Designing a minibinder against an Arcobacteraceae GAF domain-containing protein

A phenylalanine on one of the target's strands marks this site, in a hydrophobic groove between strands and helices, with a charged loop at its edge. The target is a GAF domain-containing protein from Arcobacteraceae, possibly just one domain of it. The binder is a 76-residue, three-helix miniprotein.

Target sequence: MIEKSCLLVSTENDEIILAPAQYNQILNIQQQILEMLSINKKTSNILSKLCSLAESLLPNSVASIMLKDKKTGLMSVKSAPSIPNEGLKALENLKPGPKGGSCGNAVFRNQPQFVQDTFTDERWENLRQLAVDFNIRACWSFPIRDKAKKAIGSFALSSFEHRSPNAFHIK

Starting binder: MSEEEELRREIFELAEEIRRIYPDNPPVFIAAMISLQVSMVLTSLEFEDEIEMLRSIRDNLEELLELAREIKRRRQ

The two are predicted to dock like this:
Amino acid sequence: MIEKSCLLVSTENDEIILAPAQYNQILNIQQQILEMLSINKKTSNILSKLCSLAESLLPNSVASIMLKDKKTGLMSVKSAPSIPNEGLKALENLKPGPKGGSCGNAVFRNQPQFVQDTFTDERWENLRQLAVDFNIRACWSFPIRDKAKKAIGSFALSSFEHRSPNAFHIK
Amino acid sequence: MSEEEELRREIFELAEEIRRIYPDNPPVFIAAMISLQVSMVLTSLEFEDEIEMLRSIRDNLEELLELAREIKRRRQ
């Protein structure tokens, strides 16, 4: 869905361009969230709002935040307001590594991962059934880093269609 | 003035400079911005005081500014 407060330019070879007012909205929302943090709002509410914000700005995407358990080294979902319980359970105890999908690789390499097609990308080789079961066709994942800049989790955008980092599906 | 006031001023100025940049705001930039915010939120309880938290916010905005500049360079 295209938000009424922004202008979107969509062409076959061009990325979606955010209008200046929409860009200012994104920055203002970031500032508001930082202020909420300074007045000690619950972390889980802030994380859920950030996931919902990402989904509203990037249609046909589902946002998730996974954290690595310090004791086991395995990842599970911390926040994913649009993923049902069966999806949350299927993502429990994901191992960081080259076969750990987008999120497992983001943590393993401490670098963003852009999987344009989960059905063909080798990073999803051991996760093909997950992609089929939940109709995940693309998944971008960014490492979440602690103060020492070490990866402690991942923020991911999953899509029901193939996507490159420069592509954007309106609606 | 106080370090807190100086940090808040720096944060405001960094946010203004990011706003002046028009990198066409591709989806990857939006995702990167949100991921840095998530990182800051998740580490917030590890800060010793508000000043340390403000320094982290300032540093994250500097990273976002560099990302915005890099996206603009790559699209030229």

All structures and outcomes here are computed predictions, and none has been checked by experiment. At the start, binder helix 2 lies in the groove, with A31, A32 and S35 against that phenylalanine, target F142. Every mutation is in the binder and is made on the best design so far.

Design 1. With S39→Q, the predicted hold on the target is firmer than that of the starting binder. The serine, on helix 2, hydrogen-bonds to the backbone of target R145. Glutamine keeps that bond and also rests against target I144 and R145, so its extra length probably adds contact while still satisfying the backbone. The pose shifts as well, and some contacts change elsewhere. Q39 is carried forward.

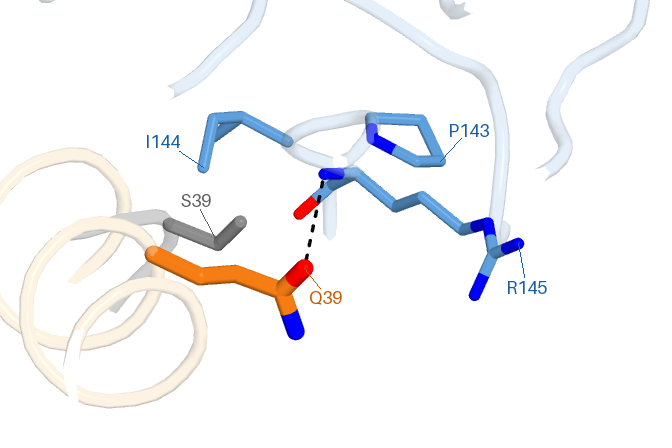
S39→Q beside target P143, I144 and R145, with the old side chain in gray, the new one in orange and target residues in blue. Only one of the repeated predictions is pictured each time, with dashes for its possible hydrogen bonds; the text follows the consensus of the predictions, so the two can differ.

Design 2. For I34→K, F47→L and L67→R together, the predicted change in binding is a large decrease, and the binder cannot be placed reliably. Binder I34, on helix 2, sits among target L53, A54 and F155, while binder F47 and L67 have no consistent contacts at this stage. A lysine charge buried in the hydrophobic groove is the likeliest cause, though it is not tested alone. All three mutations are dropped.

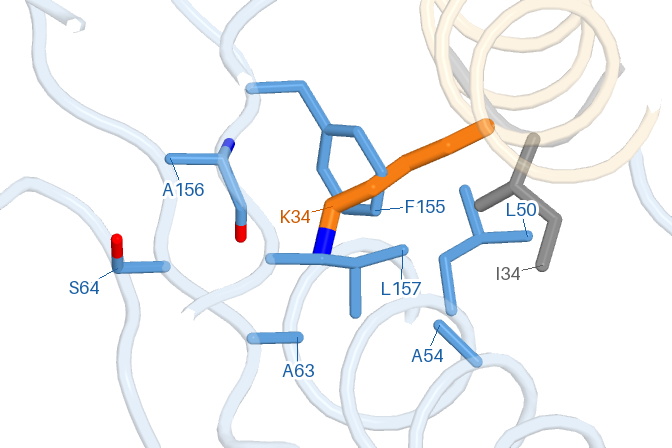
I34→K overlaid on the earlier design's pose, near target L50, A54 and F155.

Design 3. With I11→E, R20→V and I30→L, predicted recognition of the target about equals that of the best design so far. On helix 1, position 11 gives up target L27 and only grazes target Q30, and position 20 stays out of contact. On helix 2, L30 meets target I26 instead of L57 and L58. Binder A15 and M33 take up contact with target L27, which may offset the losses. The mutations are not kept.

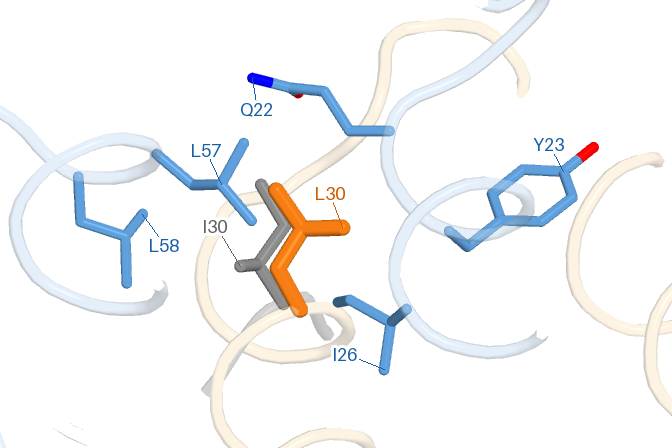
I30→L with target Y23, I26, L57 and L58.

Design 4. The variant with I11→P, R20→N, A31→I and L61→A is expected to bind about as well as the best design so far. Where binder A31 touches only target F142, isoleucine also reaches L58, F155 and L157. However, the pose shifts, position 61 on helix 3 loses target I26, and position 11 trades target L27 for Q30. Position 20 again makes no lasting contact. Gains and losses may cancel, and design 1 remains the base.

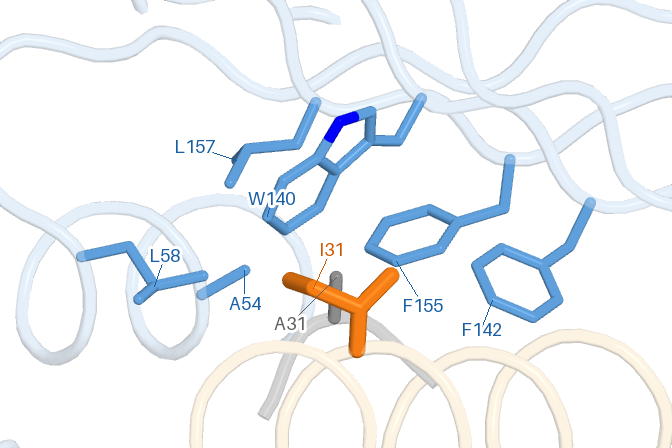
A31→I among target L58, F142, F155 and L157.

Design 5. After A15→Y, modelled affinity is improved. The alanine, on helix 1, has no regular partner on the target. Tyrosine lies against target L27 and Q30, hydrogen-bonds to Q30 and makes a backbone hydrogen bond with target Y23. A ring with a polar tip plausibly suits this partly polar helix face, although the pose also shifts and brings new contacts at binder I34, V41 and F47. Y15 is carried forward.

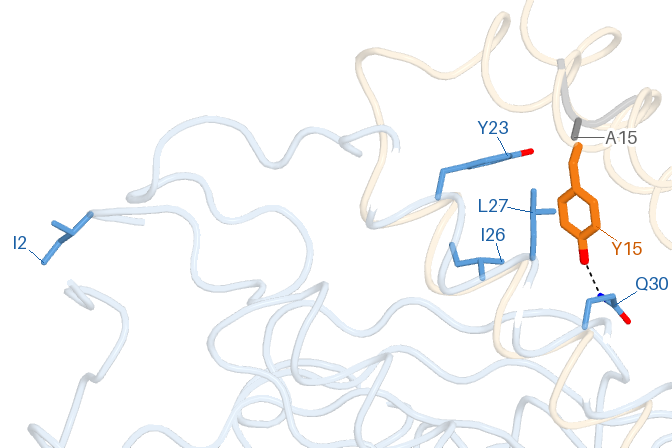
A15→Y beside target Y23, L27 and Q30.

Design 6. Consider P27→I, A31→F and V38→M, which together greatly worsen predicted binding. All three are on helix 2. Binder P27 nestles against target L8, I16 and L58, whereas isoleucine only brushes L57. F31 spreads across target A54, L57, W140, F142 and L157, and M38 exchanges target I144 for C51. Losing the proline's fit and crowding the groove are both possible causes, which this combination cannot separate. It is discarded.

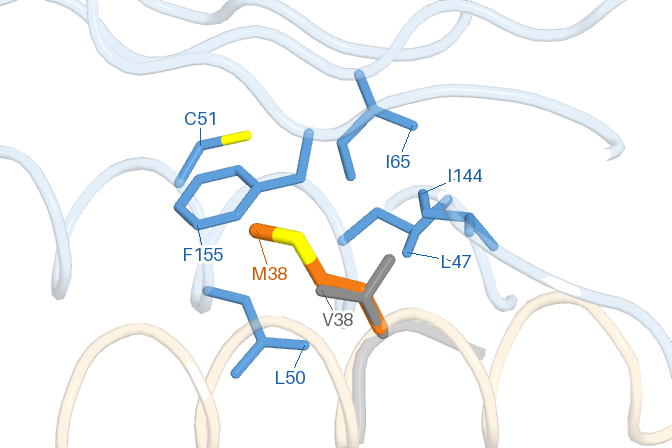
V38→M among target L50, C51, I65, I144 and F155.

Design 7. With S35→D, the predicted hold is looser than that of the best design so far. Both side chains sit against target F142 and F155, so the partners stay the same while the chemistry changes. A carboxylate pressed against aromatic rings probably gives up water without finding a compensating charge. Binder V38 also loses target F155. The serine stays.

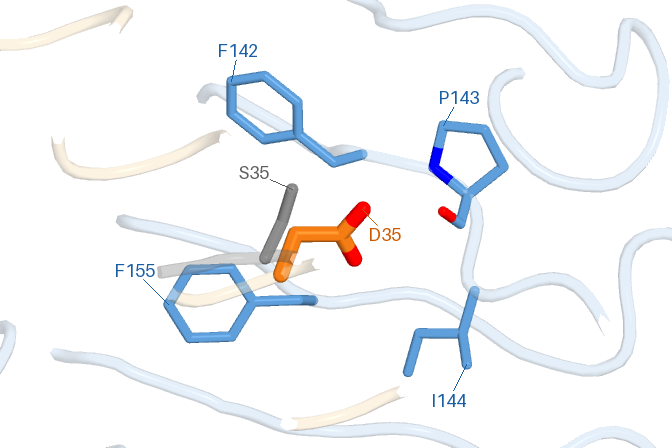
S35→D next to target F142 and F155.

Design 8. For I30→P, A31→S and D49→L, the computed change in binding is a steep decrease, with no dependable placement on the target. Binder I30 had covered target L18, L57 and L58, and A31 had touched F142, while D49, in a loop, had no settled contact. Proline may distort helix 2, and serine adds polarity at a hydrophobic spot, but neither is isolated. None of the three is kept.

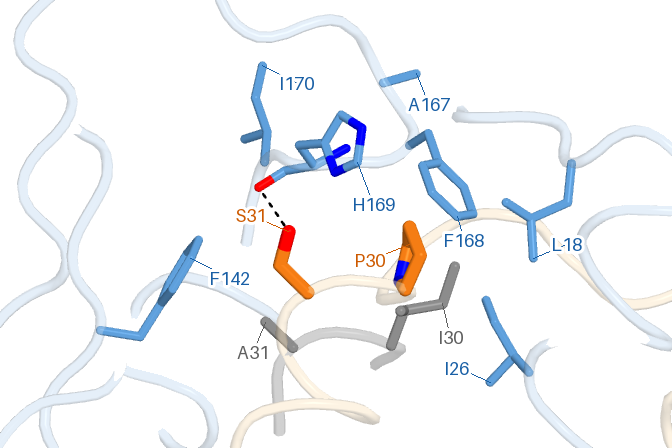
A31→S and I30→P near target L18, I26, F142 and F168.

Design 9. With R8→M, F29→Y, V38→G and E46→W, predicted recognition is far poorer, and the binding geometry becomes uncertain. Binder R8 and F29 contribute little or no contact beforehand. V38, however, fills the space between target L50, I65, I144 and F155, and E46 rests against target D146 and K147, hydrogen-bonding to the K147 backbone. Glycine would empty the pocket and tryptophan could disrupt the loop contact, so either may be responsible. The set is dropped.

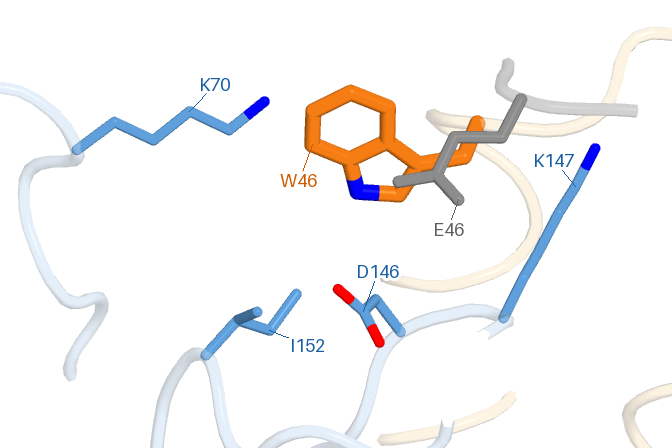
E46→W near target K70, D146, K147 and I152.

Design 10. The variant with S35→D, Q37→H and V41→L is predicted to bind much worse and has no trustworthy pose. Binder Q37 had hydrogen-bonded to the backbone of target I26 and touched I33 and L50. Binder V41 had fitted among target I33, T43, I46 and L47. S35→D alone gives a smaller loss, so the bulkier replacements probably add to it, singly or together. Design 5 remains the base.

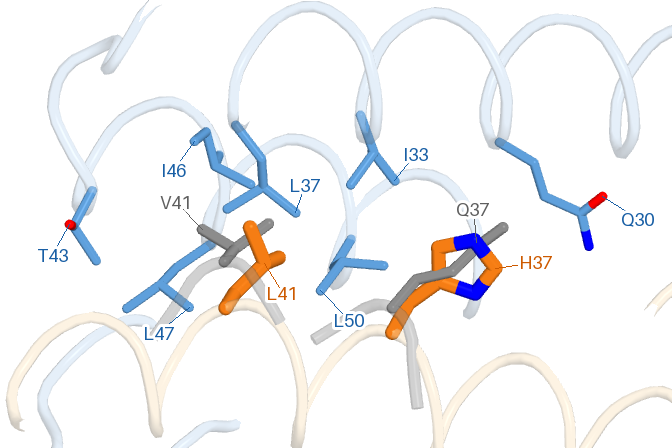
V41→L and Q37→H near target I33, T43, I46, L47 and L50.

Design 11. After R8→Q, modelled affinity is maintained. Arginine and glutamine alike only skim target L34 from helix 1, so the positive charge appears to matter little at this edge of the interface. The mutation is not adopted.

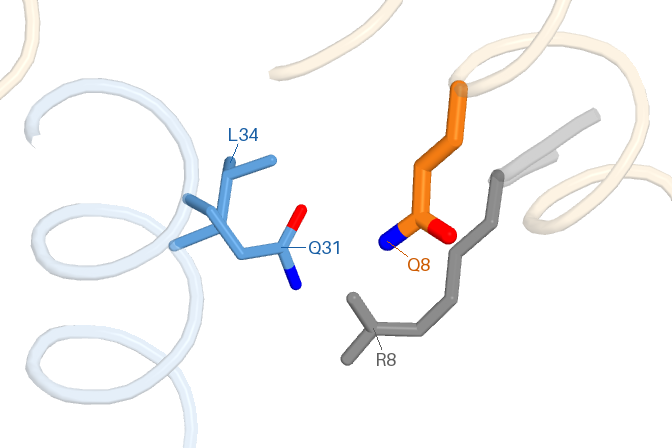
R8→Q near target Q31 and L34.

Design 12. Consider R19→K, P23→V and A32→M, which together improve predicted binding. Position 19, on helix 1, keeps its contact with target Y23, and the new loop valine comes just within reach of the same tyrosine. M32 stays on target F142, offering it more nonpolar surface than alanine does. Binder P26 gains target L18, and binder F29 gains I26. The start of helix 2 may be better seated, but no single mutation can be credited. All three are carried forward.

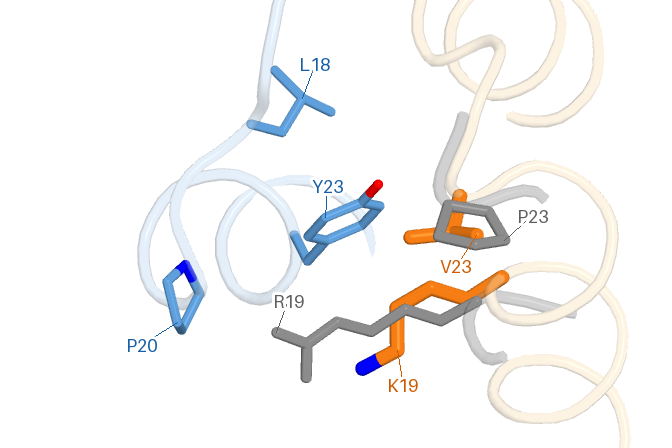
R19→K and P23→V with target L18, P20 and Y23.

Design 13. With L14→A, Y22→A and N60→E, the predicted hold is firmer than that of the best design so far. The two helix 1 positions have little or no contact before or after. On helix 3, N60 hydrogen-bonds to target K149, whereas glutamate forms salt bridges with both R145 and K149, as binder E63 loses its bridge to K149. Binder L64 and L67 also gain target F142 and F114, respectively. Charge pairing is a plausible contributor, though not isolated. All three mutations are kept.

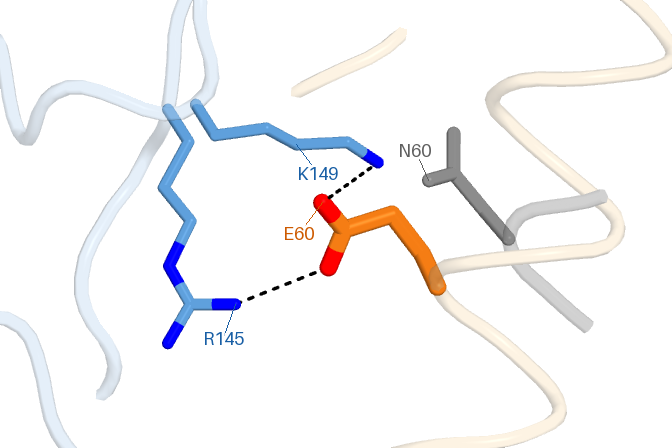
N60→E beside target R145 and K149.

Design 14. For E6→K, Y15→V, V28→L and M40→Y, the predicted change in binding is an increase. Positions 6 and 40 have no stable contact either way. On helix 2, L28 keeps target W140 and trades P165 for F114, a suitable aromatic partner for leucine. Yet V15 loses the tyrosine's hydrogen bond to target Y23 and only grazes L27, and binder Q37 loses several contacts. The contacts do not clearly explain the gain, but Y15 appears dispensable in this combination. All four mutations are carried forward.

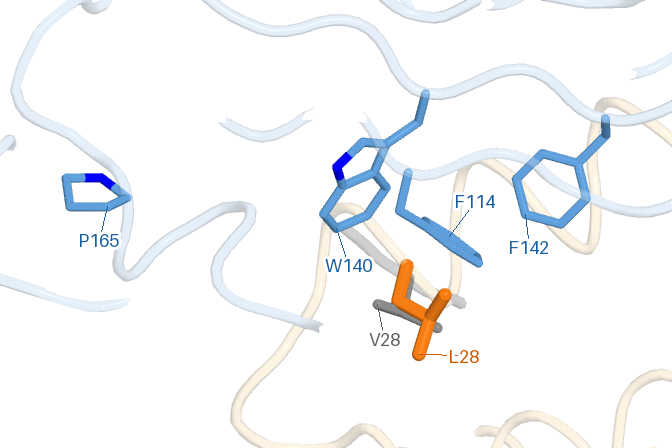
V28→L among target F114, W140, F142 and P165.

Design 15. With F47→E, predicted recognition is far poorer than in the best design so far. The phenylalanine, in the loop after helix 2, lies against target K147. Glutamate forms a salt bridge with that lysine, but binder E52 loses its own bridge, and binder E46 loses both its contact with K147 and its hydrogen bond to that residue's backbone. The ring may support an arrangement that one more acid disrupts. F47 stays.

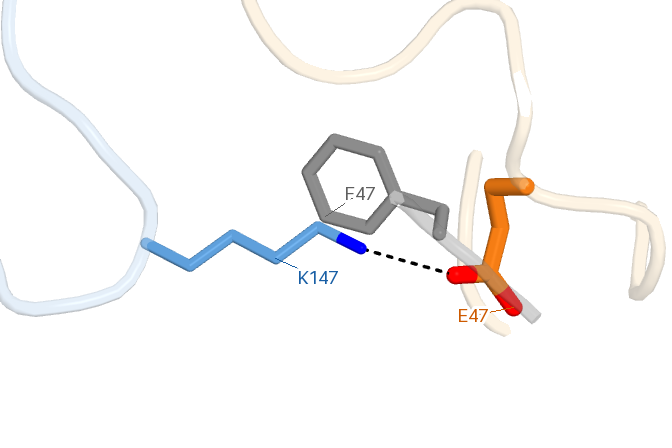
F47→E beside target K147.

Design 16. The V38→Y variant is expected to bind the target worse. Valine fits against target L50, I65 and I144. Tyrosine reaches target L47, C51 and F155 and hydrogen-bonds to the backbone of L47 and C51, but it loses I144, and binder V41 loses target L47. Despite the added contacts, the ring is probably too large for this pocket. V38 stays.

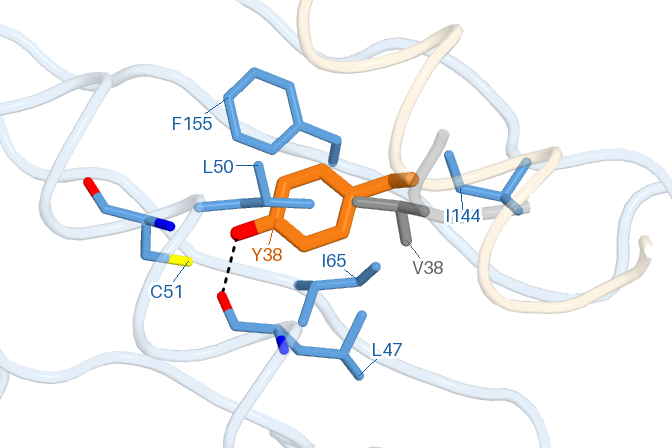
V38→Y among target L47, L50, C51, I65, I144 and F155.

The best design overall is design 14, which has a confidently modelled interface and is predicted to bind far better than the starting binder.

Final binder: MSEEEKLRREIFEAVEEIKRIAVDNPPLFIAMMISLQVQYVLTSLEFEDEIEMLRSIRDELEELLELAREIKRRRQ

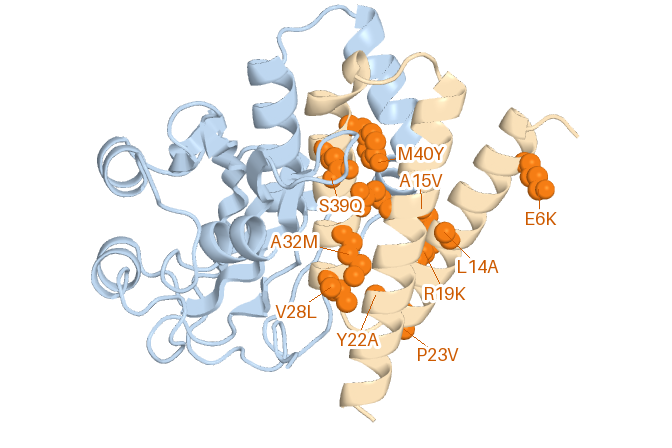
The final complex, with the target in pale blue, the binder in pale orange and side chains that differ from the start as orange spheres.

The predictions favor a hydrophobic helix 2 fitted closely to the groove. Binder P27 and L28 meet the patch around target W140, I30 and I34 cover the helical wall, and A31 and M32 lie on target F142. Binder V38, V41 and L42 continue along the groove, with position 38 favoring a compact nonpolar side chain. Between them, position 35 favors a small neutral residue, and binder L64, L67 and I71 add nonpolar cover from helix 3.

At the target's charged loop, the predictions favor glutamine at binder position 39 to reach the R145 backbone, glutamates at 60 and 63 near R145 and K149, and F47 alongside E46 and E52 at K147. Helix 1 appears more tolerant, although tyrosine at 15 helps when introduced alone.

The clearest things to avoid are aspartate at binder position 35, glutamate at 47 and tyrosine at 38. Lysine at 34, proline at 30 and glycine or methionine at 38 are also suspect, but appear only alongside other mutations. On this target, an added contact or salt bridge can come with weaker predicted binding when neighboring interactions are lost.